Side-chain swaps in a minibinder against saccharopine dehydrogenase

The target is saccharopine dehydrogenase from the Bacteroidota/Chlorobiota group, possibly a single domain of it: MKITVIGAGTIGTAVAHDLCRRPGMTRVQVCEARPVVLRALRQKEAHPLLRTYEADARDTPTLEPIFTGSSVVVSCVGPEHSPRLARLAVKAGAHFVDLGGPLNDPDLAERAASRGKWIVTGAGLGPGLVNVLVMEALDTFPEANRVRVLVGDVPAHPSPPFNHRLAHSAEKLLDDYTSSVSVVRNGSVEMREPLTGVELVDIDDFGKMEAFYAGAGLGALAGRLAGRLDSLDVKVLRYPGHAEQMRFLLDLGMADSTVLDVRTHLTYRDVLVRRLRQRLGGAYEDAVILRVDADRVTSGESERHTIRLVDCWDEATGLSAMQRCTAFPAASVAAHLATEAPTGGGHESLENVLPAEILLADLAERGITIERRGVQPLAEVA

The starting binder has 64 residues: SYKERLASIFKRAMALLEKYPDNKKVKFLTNAIYGTLAEVPADDIDEEIVNLYQDEVDEVLAEV

The site on the target includes A8 to T13, R34 and the helix running through V36 to K44, a helix bearing R274, R275 and R277, and loops around A283 and G318. Nothing here rests on measurement: all structures and effects are predicted. Each step makes one swap in the parent, the best design so far.

How would A to M at position 38, in the binder's second helix, change the interaction with the target? It would weaken it greatly, by prediction. A38 rests against target G9, and its backbone hydrogen-bonds to target R34. With methionine, the binder cannot be placed reliably, which suggests too little room for a long side chain.

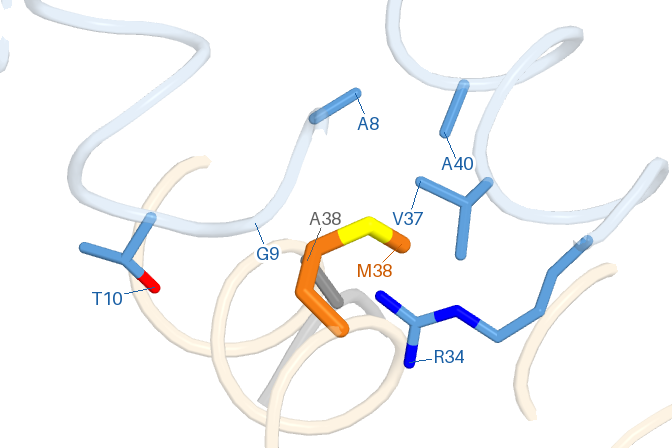
A to M at position 38, with the old side chain gray, the new one orange and target residues, including G9 and R34, blue. Throughout, dashed lines are the polar contacts of just the one model drawn; the text counts only contacts that most of the models share.

Would Y to W at position 34, in the same helix, tighten or loosen the grip on the target? Loosen it, the prediction says. Binder Y34 lies against target T13, A40, L41 and K44, hydrogen-bonding to T13 and the backbone of A8. The variant's binding position is uncertain. Tryptophan is bulkier and lacks the hydroxyl, so it probably cannot reproduce that fit.

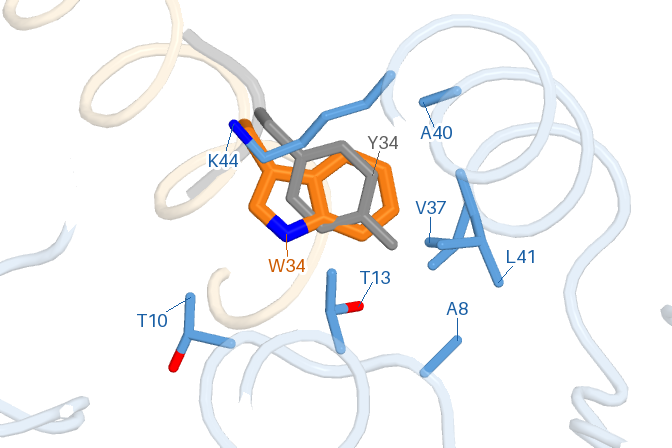
Y to W at position 34, with target A8, T13, A40, L41 and K44.

Is the variant with F to L at position 10, in the first helix, going to bind the target worse? Yes, it is predicted to bind worse. The phenylalanine ring covers target A40 and Q43, whereas leucine only grazes A40, apparently too small to fill the space. Binder L37 takes over from K3 against target V36, and binder E4 loses its salt bridge to target R39.

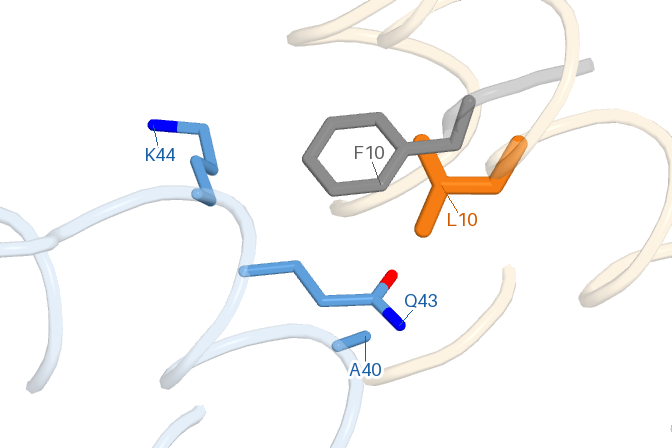
F to L at position 10, with target A40, Q43 and K44.

Does the variant with M to E at position 14, a turn further along, retain, exceed or fall short of the parent's binding? It falls short in the prediction. Methionine leans on target Q43 and K44, while glutamate keeps only Q43, and the bridge from binder E4 to target R39 goes. No salt bridge to K44 appears, so nonpolar contact seems more useful here than opposite charge.

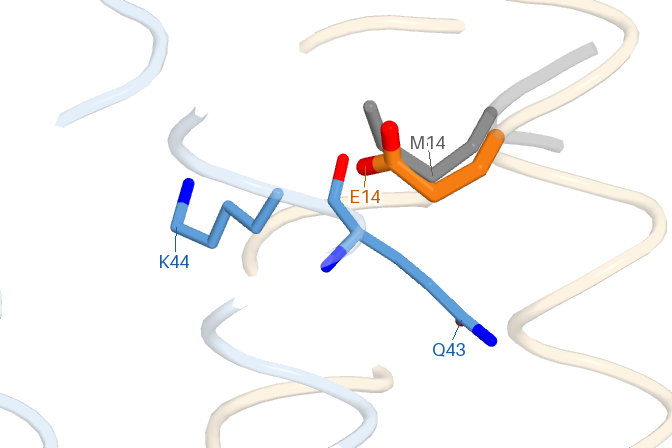
M to E at position 14, with target Q43 and K44.

How would D to Y at position 44, in the loop before the binder's third helix, change the interaction? It is predicted to weaken it sharply. The aspartate lies against target R277 and forms a salt bridge with it. Tyrosine offers no negative charge and adds bulk, either of which may explain why no dependable complex emerges.

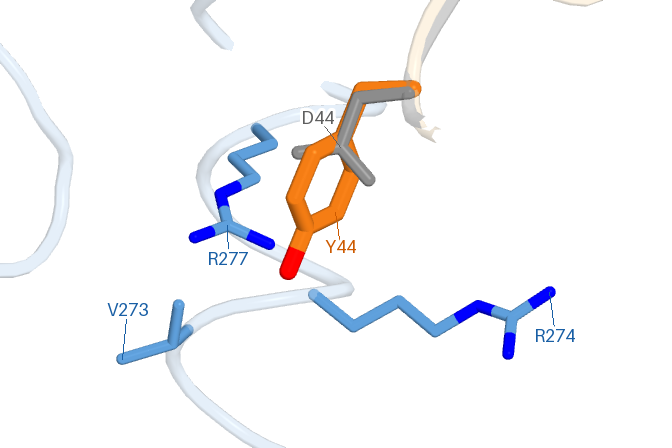
D to Y at position 44, overlaid on the parent's pose, with target V273, R274 and R277.

Would Y to F at position 53, in the third helix, tighten or loosen the grip? Loosen it considerably, as modelled. The tyrosine only brushes target G282 and A283, yet the variant has no trustworthy placement. The swap removes just the hydroxyl, which points to a polar role, though these light contacts do not explain so large a loss.

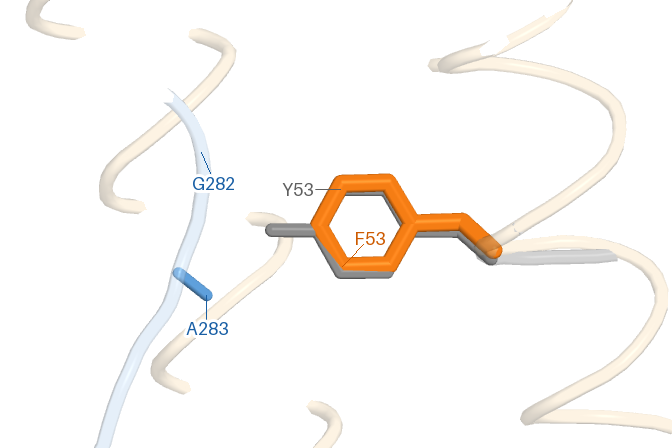
Y to F at position 53, overlaid on the parent's pose, with target G282 and A283.

Is the variant with K to E at position 11, in the first helix, going to bind worse? No, it is predicted to bind far better. Lysine skims target Q43, glutamate skims both Q43 and R39, and binder F28 gains contact with target A283. A negative charge plausibly suits the neighbourhood of R39 better than a positive one, although the glutamate forms no salt bridge. This variant becomes the parent.

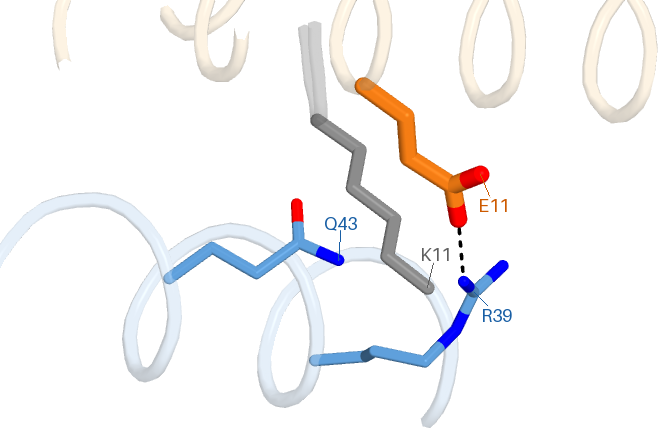
K to E at position 11, with target R39 and Q43.

Does the variant with A to Y at position 38 retain, exceed or fall short of the new parent's binding? Its predicted binding falls far short. Tyrosine keeps the backbone hydrogen bond to target R34 but lies on target V37 instead of G9. Binder K3 and F10 lose their packing against target V36 and Q43 respectively, while binder Y53 settles on target A283. As with methionine, bulk here probably prevents a close approach.

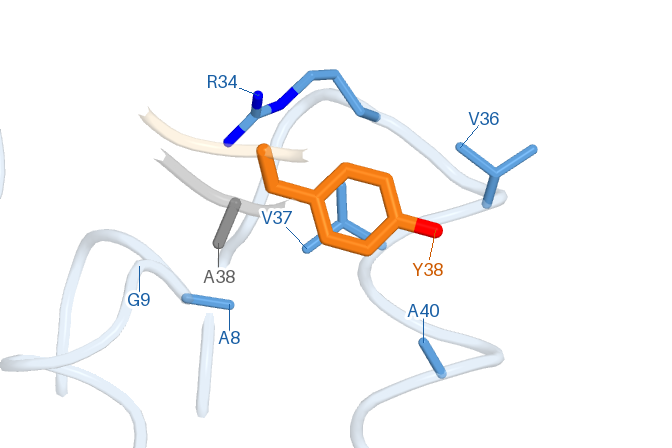
A to Y at position 38, with target G9, R34, V36 and V37.

How would E to L at position 39, at the end of the second helix, change the interaction? It would be expected to weaken it severely. Glutamate nestles against target G9 and T10, hydrogen-bonding to both the side chain and backbone of T10. Leucine still touches T10, but its side chain cannot form those bonds, the likely source of the loss.

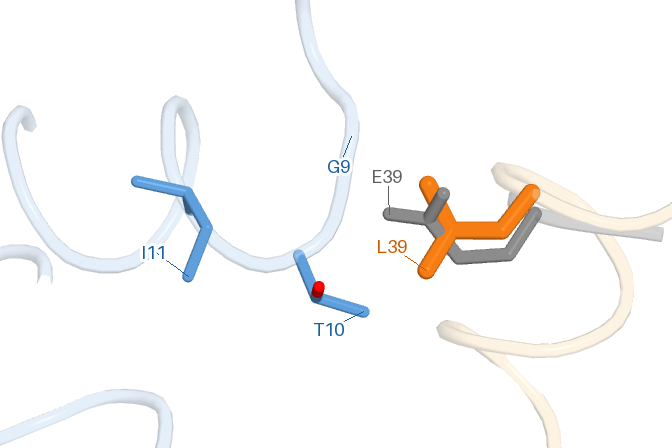
E to L at position 39, with target G9, T10 and I11.

Would I to D at position 49, in the third helix, tighten or loosen the grip? The modelled grip loosens. Isoleucine presses against target R277, whereas aspartate finds no lasting partner on the target despite its complementary charge. Binder L52 also leaves target G282. Arginine has a nonpolar stretch as well as a charged tip, and isoleucine may be using it.

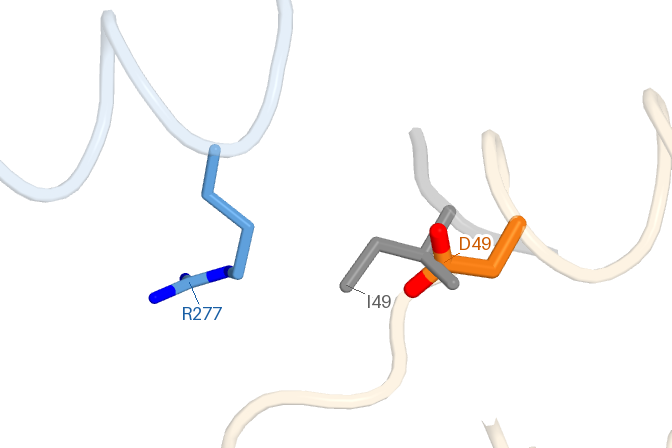
I to D at position 49, with target R277.

Is the variant with I to V at position 9, in the first helix, going to bind worse? No, about equally, by prediction. Neither residue keeps contact with the target, and the binder seems to tolerate a slightly smaller side chain. Binder L52 again leaves target G282, so that contact appears to matter little. The parent stays.

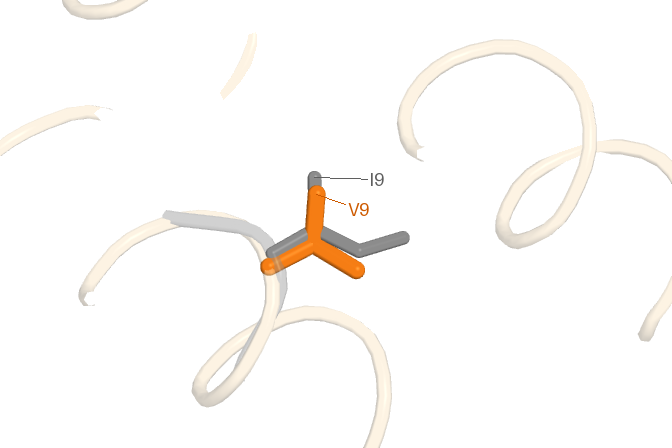
I to V at position 9, with no target residue near enough to draw.

Does the variant with E to D at position 48, in the third helix, retain, exceed or fall short of the parent's binding? It roughly retains it, as computed. Glutamate makes glancing contact with target R274 and Q278, while aspartate sits against Q278 and hydrogen-bonds to it. Binder L52 loses target G282. The new bond may merely replace one with water, and the swap is not kept.

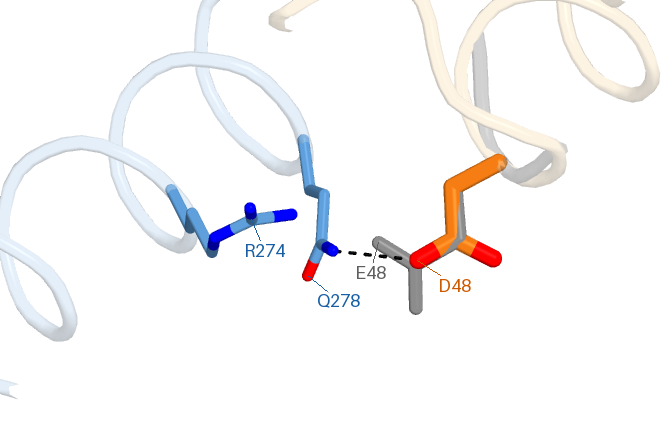
E to D at position 48, with target R274 and Q278.

How would N to S at position 31, in the second helix, change the interaction? It likely wouldn't change it, according to the prediction. Asparagine touches target G318 and hydrogen-bonds to its backbone and to target K44 and Q323. Serine keeps only the backbone bond, and binder L52 slips off target G282. The wider network looks dispensable, but the parent stays.

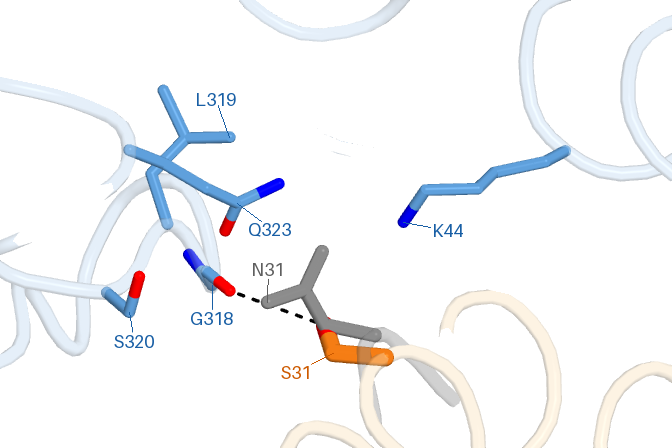
N to S at position 31, with target K44, G318 and Q323.

Would N to T at position 31 tighten or loosen the grip? Likely neither, as modelled. Threonine also trades asparagine's network for just the bond to the backbone of target G318, with the same loss at binder L52. A small polar residue that reaches this backbone seems sufficient. This swap is not carried forward either.

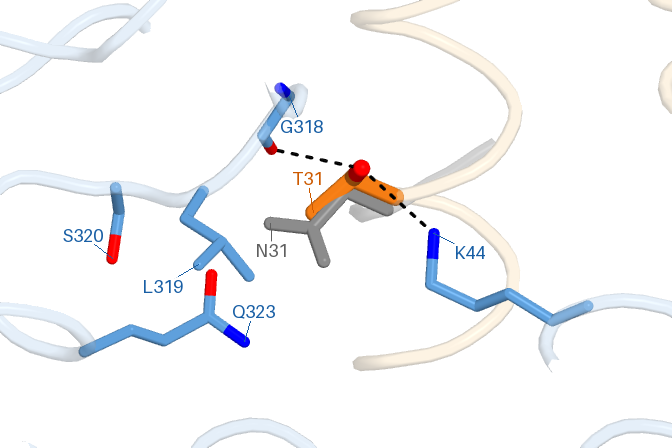
N to T at position 31, with target K44, G318 and Q323.

Is the variant with K to E at position 3, early in the first helix, going to bind worse? No, its predicted binding is better. Lysine holds a positive charge near target R34, whereas glutamate forms a salt bridge with it and still lies against target V36. Turning repulsion into attraction is the likely benefit. Binder L37 and V40 also gain backbone hydrogen bonds to R34, and binder E48 pairs with target R275, while binder F28 and L52 release target A283 and G282 respectively. This variant becomes the parent.

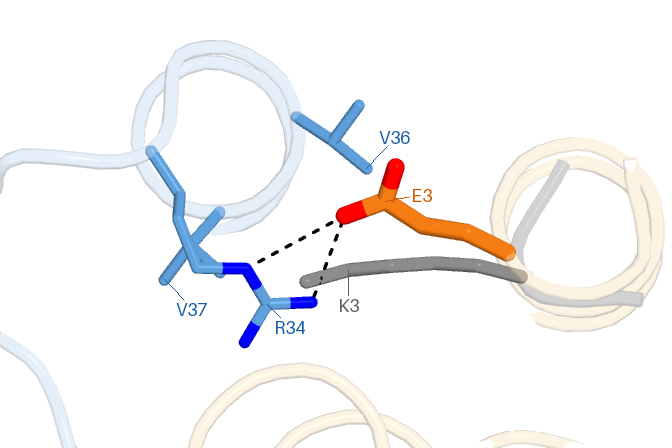
K to E at position 3, with target R34, V36 and V37.

Does the variant with L to Y at position 52, in the third helix, retain, exceed or fall short of this parent's binding? It is predicted to roughly retain it. Leucine rests on target G281, while tyrosine makes no persistent contact. Binder E48 loses its bridge to target R275, and binder Y53 loses its packing and hydrogen bond with the backbone of target G282. Binder F28 gains target A283 and Y284, perhaps compensating. The parent stays.

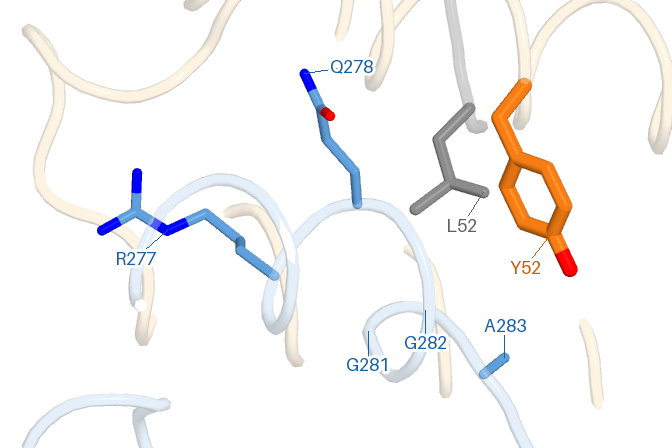
L to Y at position 52, with target G281, G282 and A283.

The best design carries K to E at positions 3 and 11, has a confidently modelled interface, and is predicted to bind far better than the start: SYEERLASIFERAMALLEKYPDNKKVKFLTNAIYGTLAEVPADDIDEEIVNLYQDEVDEVLAEV

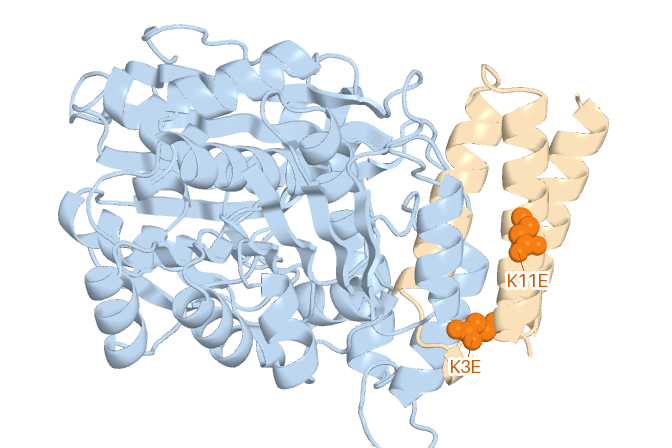
The final complex, with the target pale blue, the binder pale orange and the side chains that differ from the start as orange spheres.

Against this target, the predictions favor a second helix with tyrosine at 34, a small residue such as alanine at 38, and glutamate at 39 to hydrogen-bond with target T10. Around these they favor an aromatic ring at binder position 10, nonpolar side chains at 14 and 49, and tyrosine's hydroxyl at 53. Acidic residues suit binder positions 3, 11 and 44, near target R34, R39 and R277 respectively. Binder positions 9, 31, 48 and 52 tolerate the swaps tried. The predictions disfavor extra bulk at 34 or 38, lysine at 3 or 11, loss of the polar groups at 39 or 53, and trading nonpolar contact for an acid at 14 or 49, even with a positive target residue nearby.